User: The target is a type II toxin-antitoxin system VapC family toxin from bacteria.

Target sequence: MSAYLDTHVALWLYAGETERISKRAATLINRESMLASPIVLLELEYLREVGRVAATPQTVIAELKRRVGLAIQNRSLEAIAEQALDLDWTRDVFDRLIVAQAALDGAALVTTDRTIRKHYPKAVW

Starting minibinder: GDEDEATLEEMIRARIKEVEERARAGASREELRELIRRHFDELEDYIEEHDLDFSKQFYLFADFKQAAFAYLN

In silico complex, binder last:
Amino acid sequence: MSAYLDTHVALWLYAGETERISKRAATLINRESMLASPIVLLELEYLREVGRVAATPQTVIAELKRRVGLAIQNRSLEAIAEQALDLDWTRDVFDRLIVAQAALDGAALVTTDRTIRKHYPKAVW
Amino acid sequence: GDEDEATLEEMIRARIKEVEERARAGASREELRELIRRHFDELEDYIEEHDLDFSKQFYLFADFKQAAFAYLN
């Protein structure tokens, strides 16, 4: 099966803060084909623009490819947007599109976000 | 510690080699999938038995996945 990372978990893995990763999340990361939505690239750049992240999105993704086998998974943006229409429990556009892509694939999403975990049944932490 | 992690590396290399050998010997995709599943179970049991940190093993599992899953496609 495949599993998606959200942006914050990706940053923790990149920064080497692996002690923050729950045992359940780490087990899933070890067993599954790890994916990220292209929207994670955009959110990483947003975080860099506002001073929260020093590394470029490209640097983060390249390192995570090495560390956890991460790949950027492309899906039709139209299909993702259609999937996102019913995700009315969030107004965060990044979260909404990231969850929508995981949902389109029927895949797990590795995330600590309490709102996502409450509303997306395949959120894992 | 370090000795347990070095042993885990050796276990992973041996299991990659076993998957490659079974594939070359003509094992079906279903047989390879079951072998790989058993390998994951064994590697995780080792990590748990030796109180290793699952999250510190990401590189080793990424290597195993890359090598082993190639034979399932």
């Amino acid at each position: 099966m495949s599993a998606y990372l959200d942006t914050h978990v990706a940053l923790w893995l990149y920064a080497g803060e692996t002690e923050r990763i729950s045992k359940r999340a780490a087990t899933l990361i070890n067993r599954e084909s790890m994916l990220a939505s292209p929207i994670v690239l955009l959110e990483l750049e947003y975080l860099r623009e506002v001073g929260r992240v020093a590394a470029t999105p490209q640097t983060v993704i390249a390192e995570l490819k090495r560390r956890v086998g991460l790949a950027i998974q492309n899906r039709s943006l139209e299909a993702i947007a259609e999937q996102a229409l019913d995700l009315d429990w969030t107004r965060d556009v990044f979260d909404r599109l990231i969850v929508a892509q995981a949902a389109l694939d029927g895949a797990a999403l590795v995330t600590t976000d309490r709102t996502i975990r409450k509303h997306y049944p395949k959120a894992v932490w | 510690g370090d000795e347990d992690e070095a042993t885990l590396e050796e276990m992973i290399r041996a299991r990659i080699k076993e998957v490659e050998e079974r594939a070359r010997a003509g094992a079906s995709r279903e047989e390879l999938r079951e072998l790989i599943r058993r390998h994951f179970d064994e590697l995780e049991d080792y990590i748990e038995e030796h109180d290793l940190d699952f999250s510190k093993q990401f590189y080793l599992f990424a290597d195993f996945k890359q090598a082993a899953f190639a034979y399932l496609n």

Expert: All structures here are computed, and every verdict on whether a change strengthens, weakens or maintains binding is a prediction, not a measurement.

User: What happens with tryptophan in place of the binder's Tyr59 and asparagine in place of Phe61?

Expert: The variant is predicted to bind more weakly. In the binder's third helix, Tyr59 hydrogen-bonds to and lies against the target's Arg67, while Phe61 rests on the target's Asn30. The variant has no reliable placement, so its contacts cannot show which change is responsible.

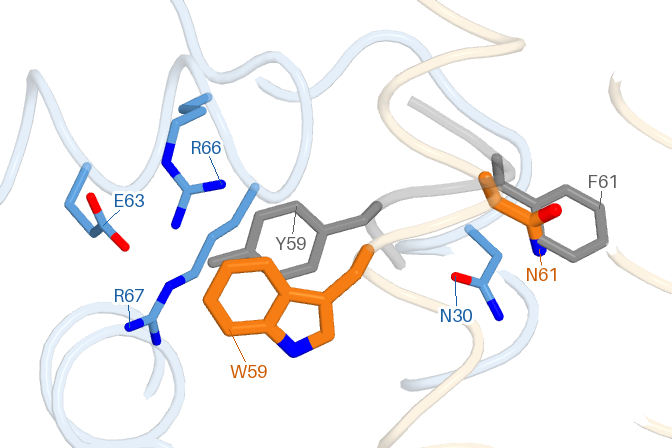
Tryptophan at 59 and asparagine at 61 near the target's Asn30 and Arg67, with old side chains gray, new ones orange and target residues blue. Only one of the repeated predictions is pictured each time, with dashes for its possible hydrogen bonds; the text follows the consensus of the predictions, so the two can differ.

User: And tryptophan in place of Lys65?

Expert: Predicted binding is weaker, and the binder's position becomes uncertain. Lys65, also in the third helix, lies along the target's Asn30 and hydrogen-bonds to the target backbone at Ile29 and Glu32. A rigid ring probably cannot imitate a flexible amine reaching for backbone carbonyls.

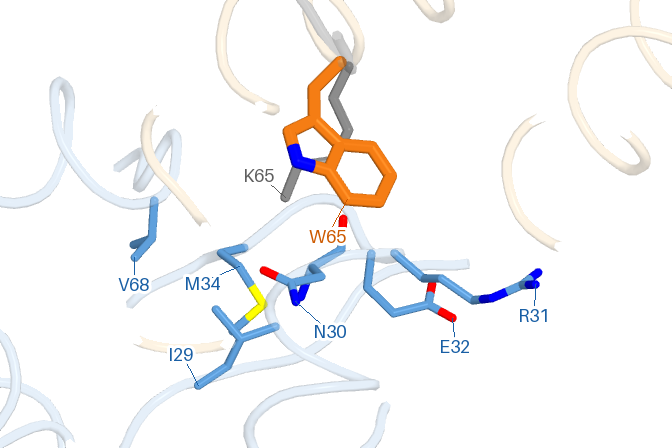
Tryptophan at 65, overlaid on the earlier pose, near the target's Ile29, Asn30 and Glu32.

User: What about leucine in place of Phe61?

Expert: This variant is predicted to bind more tightly and becomes the working design. Leucine keeps the contact with the target's Asn30, which the binder's Phe40 now touches too. The binder's Ser55 gains a backbone hydrogen bond to the target's Thr18 and a contact with Glu19, though its Ala62 leaves the target's Val68. A smaller hydrophobic side chain may let the helices seat better.

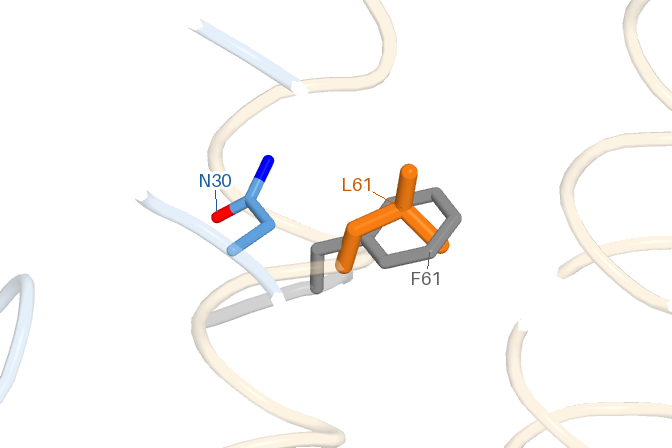
Leucine at 61 beside the target's Asn30, with the old binder overlaid on the new pose.

User: Alanine in place of Ser55, with tyrosine in place of Phe58?

Expert: Much weaker binding is predicted, with no dependable pose. Ser55 sits against the target's Thr18 and Glu19, and Phe58 nestles among its Leu13, Thr18, Ala26, Ile29, Asn30 and Val68. An added hydroxyl may suit that largely hydrophobic pocket poorly, but losing the serine could also matter.

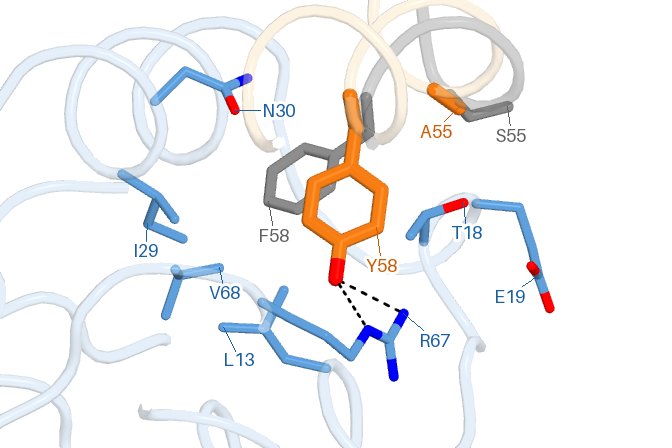
Alanine at 55 and tyrosine at 58 near the target's Leu13, Thr18, Ile29 and Val68.

User: Threonine in place of the binder's Glu18, with tryptophan in place of Tyr59?

Expert: The pair is predicted to bind more tightly, and both changes enter the working design. Position 18, in the first helix, makes no lasting target contact either way. Tryptophan gives up the tyrosine's hydrogen bond to the target's Leu13 backbone but still covers the target's Thr18 and Arg67. Its broad ring may suit the arginine, though neither change is isolated here.

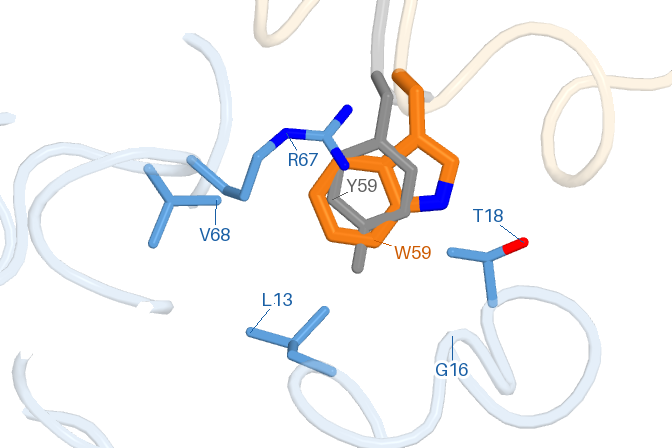
Tryptophan at 59 near the target's Leu13, Thr18 and Arg67.

User: Glutamate in place of Asp41, and lysine in place of Ser55?

Expert: Together they weaken predicted binding. Asp41, in the second helix, forms a salt bridge with the target's Arg31, which the longer glutamate only grazes. Lysine keeps the serine's contacts and adds a hydrogen bond to the target's Glu19 backbone. The lost salt bridge is a plausible cause, but not a proven one.

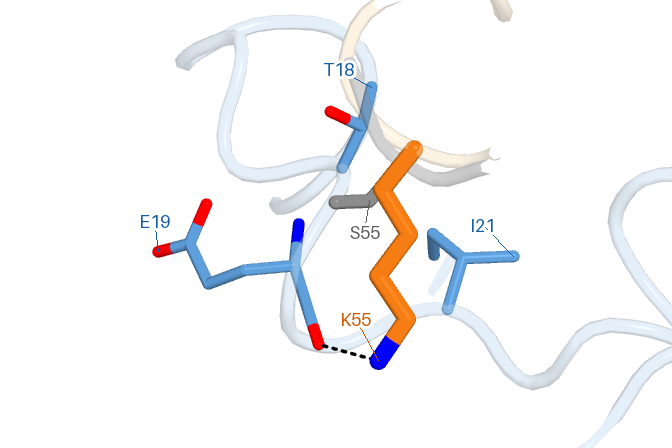
Lysine at 55 near the target's Thr18 and Glu19.

User: Leucine in place of Lys65, and tyrosine in place of Gln66?

Expert: This variant is predicted to bind far more weakly and cannot be placed with confidence. In the working design, Lys65 hydrogen-bonds to the target backbone at Ile29, Glu32 and Val68, which a leucine side chain cannot do. Gln66 touches the target's Arg67 and Val68 and bonds to its Gly69 backbone, so both changes disturb polar anchors.

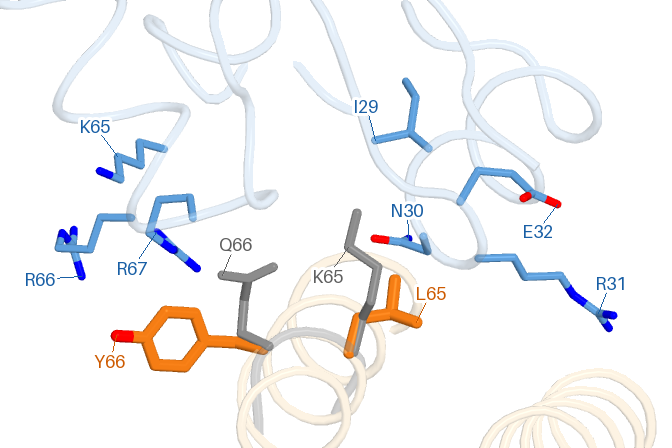
Leucine at 65 and tyrosine at 66, overlaid on the earlier pose, near the target's Ile29, Glu32 and Arg67.

User: Lysine in place of Arg33, with tyrosine in place of Lys65?

Expert: Predicted binding falls sharply, again without a trustworthy pose. The binder's Arg33, in the second helix, has no steady target contact in the working design, so suspicion falls mainly on losing the backbone bonds of Lys65.

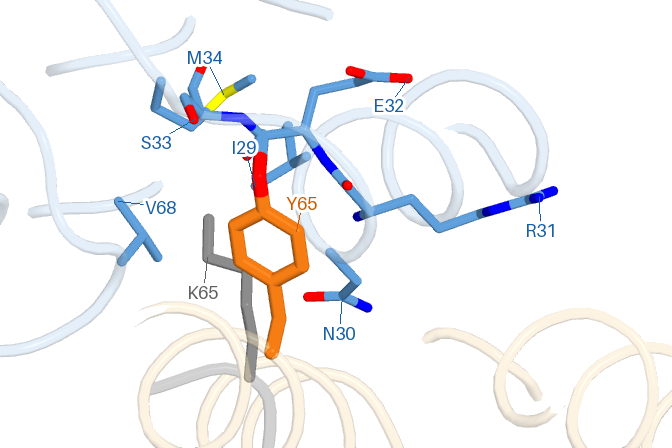
Tyrosine at 65 near the target's Ile29, Glu32 and Val68.

User: Asparagine in place of Ala62, and phenylalanine in place of Gln66?

Expert: The variant is predicted to bind much more weakly. Ala62's backbone bond to the target's Asn30 gives way to an asparagine that bonds to the target's Arg67 backbone and touches Val68. Phenylalanine merely rests against the target's Gly69, where glutamine made a hydrogen bond. The binder's Phe58 also loses the target's Val68, which Trp59 picks up, so the added bulk may shift the helix.

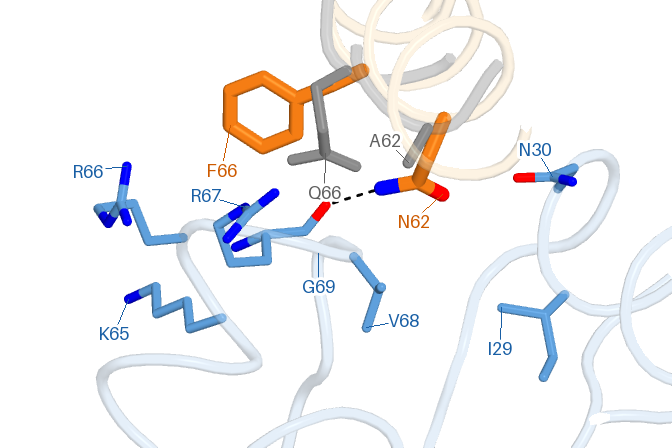
Asparagine at 62 and phenylalanine at 66 near the target's Arg67, Val68 and Gly69.

User: Tyrosine in place of Phe40, and proline in place of Lys65?

Expert: A large loss of binding is predicted, and no clear pose emerges. Phe40 lies against the target's Asn30 and Arg31, where a hydroxyl may or may not fit. Proline removes the lysine's amine and probably distorts the third helix too.

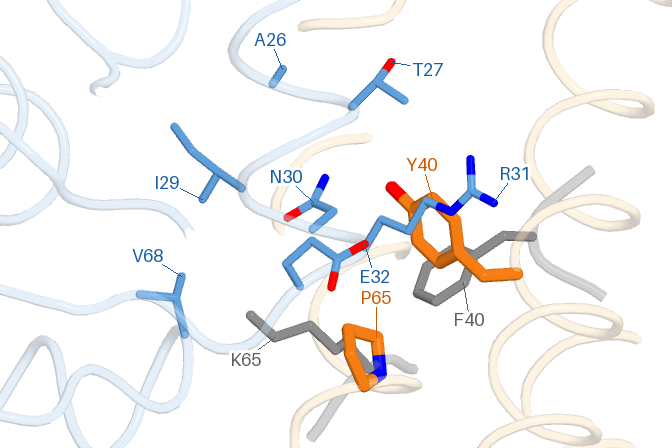
Tyrosine at 40 and proline at 65 near the target's Ile29, Asn30 and Arg31.

User: Asparagine in place of Gln66?

Expert: Predicted binding is about the same, so the working design keeps glutamine. The shorter amide exchanges the bond to the target's Gly69 backbone, and the packing against Arg67 and Val68, for bonds to the target backbone at Arg66 and Arg67. It looks like an even trade.

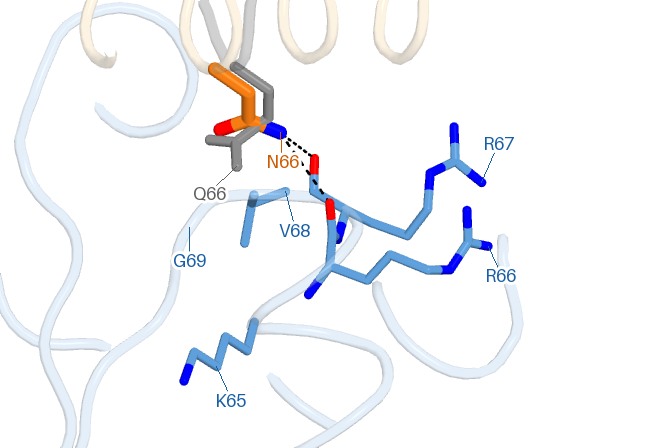
Asparagine at 66 near the target's Arg66, Arg67 and Gly69.

User: Proline in place of Glu44, and arginine in place of Glu48?

Expert: This pair is predicted to bind far more weakly. These second-helix glutamates form salt bridges with the target's Arg31 and Lys23, respectively, and neither replacement holds a contact. The binder's Phe54 also leaves the target's Lys23, and Phe58 loses Val68. Proline may bend the helix, while arginine brings positive charge toward a lysine.

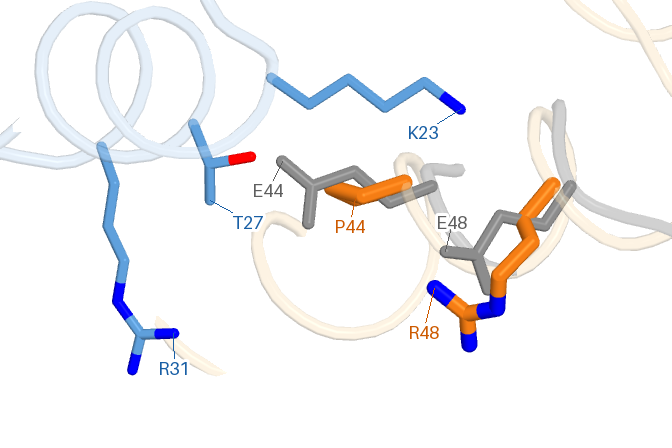
Proline at 44 and arginine at 48 near the target's Lys23 and Arg31.

User: Aspartate in place of Glu48?

Expert: Predicted binding is essentially unchanged, and glutamate stays. Aspartate keeps the salt bridge to the target's Lys23, suggesting that charge matters more than length here.

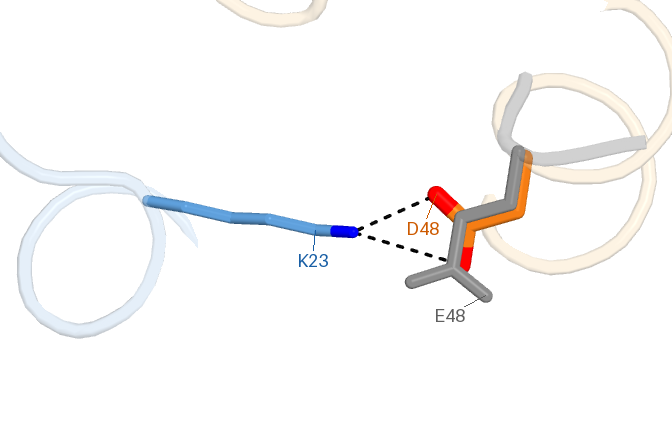
Aspartate at 48 beside the target's Lys23.

User: Glutamine in place of Glu44?

Expert: It is predicted to bind more weakly. The salt bridge with the target's Arg31 gives way to a hydrogen bond with its Thr27. The binder's Arg37 also comes close to Arg31, and these like charges may add to the cost.

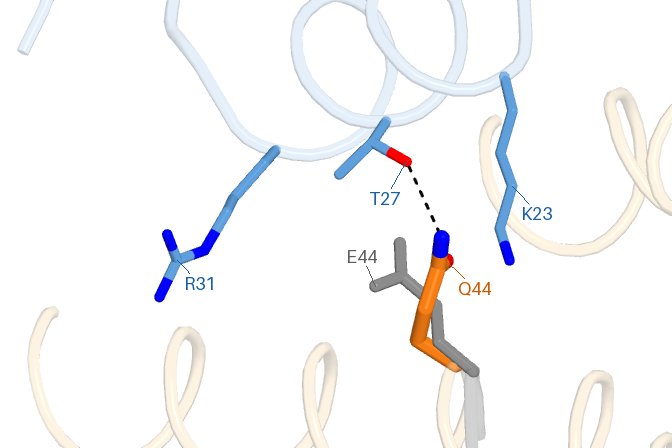
Glutamine at 44 near the target's Thr27 and Arg31.

User: Glutamate in place of Asp41, with tyrosine in place of Phe58?

Expert: Binding is predicted to be much weaker, and the pose is unresolved. The changes affect the salt bridge to the target's Arg31 and the pocket lined by its Leu13, Ile29 and Val68. Each also appears in an earlier unfavorable pair, making both suspect without isolating either.

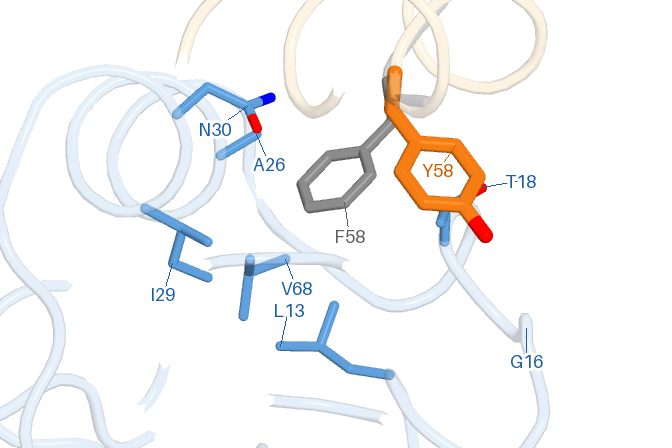
Tyrosine at 58, overlaid on the earlier pose, among the target's Leu13, Ala26, Ile29 and Val68.

User: Alanine in place of Glu44, with asparagine in place of Gln66?

Expert: This variant is predicted to bind more tightly and becomes the working design. Alanine gives up the salt bridge to the target's Arg31 and makes no steady contact, while Asn66 again bonds to the target backbone at Arg66 and Arg67. The binder's Arg33 gains a bond to the target's Arg31 backbone and a salt bridge with Glu32.

Since asparagine alone makes little difference, the gain seems to need alanine, by itself or in combination. Dropping the charge cannot be the explanation, as glutamine does that too and also brings the binder's Arg37 near Arg31. Alanine's small size and preference for helices may help.

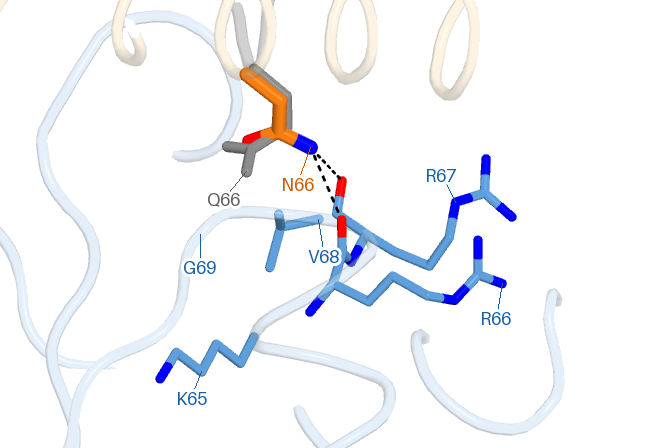
Asparagine at 66 near the target's Arg66, Arg67 and Val68.

User: Glutamate in place of Arg33, and methionine in place of Phe69?

Expert: Predicted binding drops steeply. The binder's Arg33 loses its links to the target's Arg31 and Glu32, and an acid could be repelled by Glu32. Phe69, in the third helix, rests on the target's Ser33, a contact that methionine does not maintain. Either loss could contribute.

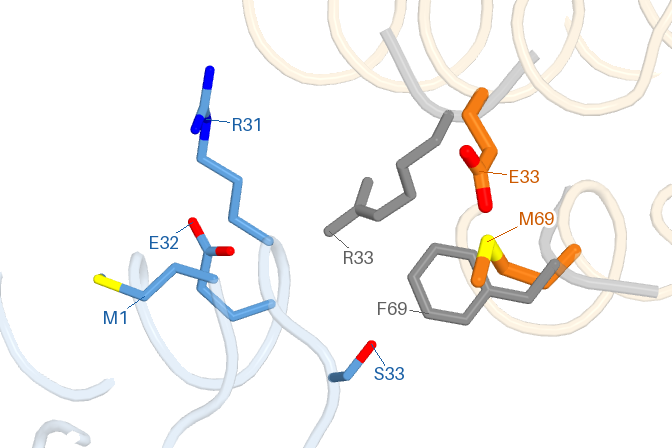
Glutamate at 33 and methionine at 69 near the target's Arg31, Glu32 and Ser33.

User: Serine in place of Gly1?

Expert: The prediction hardly moves, and glycine stays. Neither residue at this free end holds a target contact. A salt bridge between the binder's Asp63 and the target's Arg67 disappears at no evident cost.

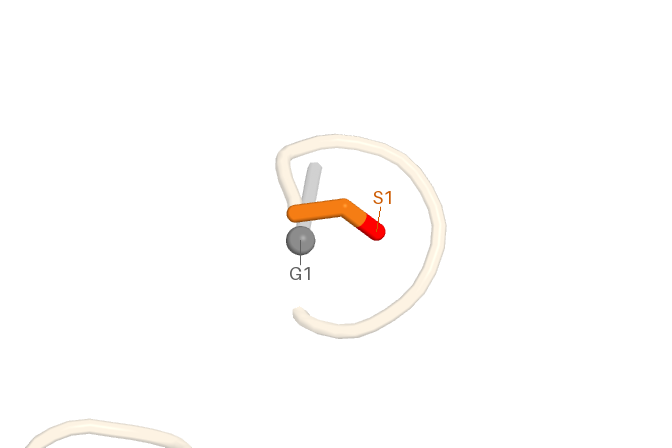
Serine at 1, with no target residue close enough to be drawn.

User: Aspartate in place of Asn66?

Expert: This is predicted to bind far more weakly. Aspartate loses the bonds to the target backbone at Arg66 and Arg67 and only brushes Arg66, while the binder's Arg33 loses its links as well. Despite the nearby arginines, the likely partners here are backbone carbonyls, to which an amide can donate hydrogen bonds and a carboxylate cannot.

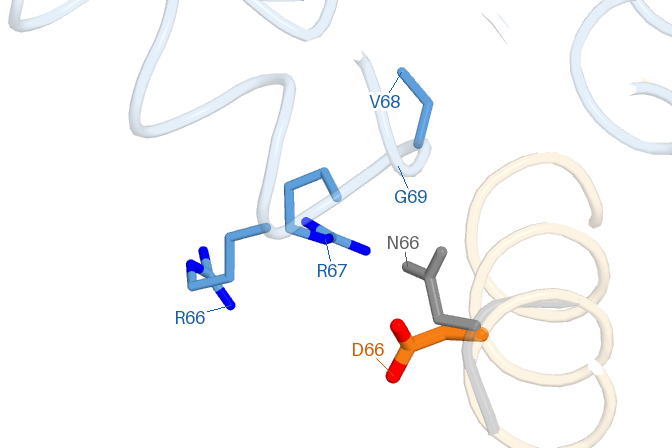
Aspartate at 66 near the target's Arg66 and Arg67.

User: Which design comes out best overall?

Expert: The working design, carrying Thr18, Ala44, Trp59, Leu61 and Asn66, has a confidently modelled interface and is predicted to bind far more tightly than the start.

Its sequence: GDEDEATLEEMIRARIKTVEERARAGASREELRELIRRHFDELADYIEEHDLDFSKQFWLLADFKNAAFAYLN

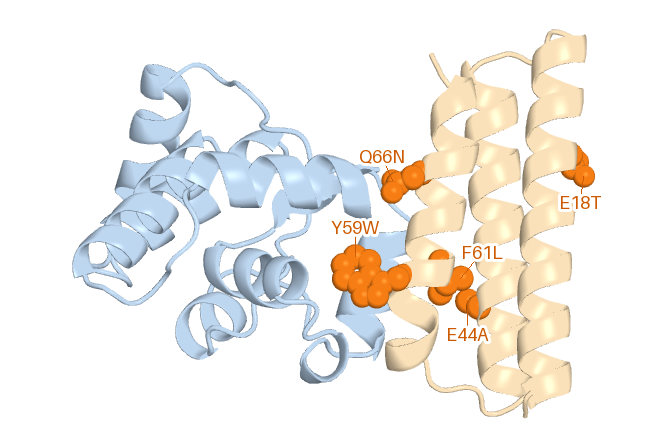
The final complex, with the target pale blue, the binder pale orange and side chains that differ from the start as orange spheres.

User: So what does this target want from a binder?

Expert: Along the binder's third helix, the predictions favor Phe58 in the pocket around the target's Leu13, Ile29 and Val68, an aromatic residue at 59 against its Arg67, and leucine over phenylalanine at 61 beside its Asn30. They also favor hydrogen-bond donors facing the target backbone: lysine at 65 and an amide at 66.

Along the second helix, they favor Phe40 against the target's Asn30 and Arg31, Asp41 paired with its Arg31, either acid at 48 for its Lys23, and Arg33 reaching its Glu32. Position 44 can be alanine, at least alongside Asn66.

The clearest things to avoid are tryptophan at 65, aspartate at 66 and glutamine at 44. Evidence from paired changes also argues against other replacements for Lys65, aromatic rings at 66, tyrosine at 58, glutamate at 41, charge reversals at 33 or 48, and proline in either helix.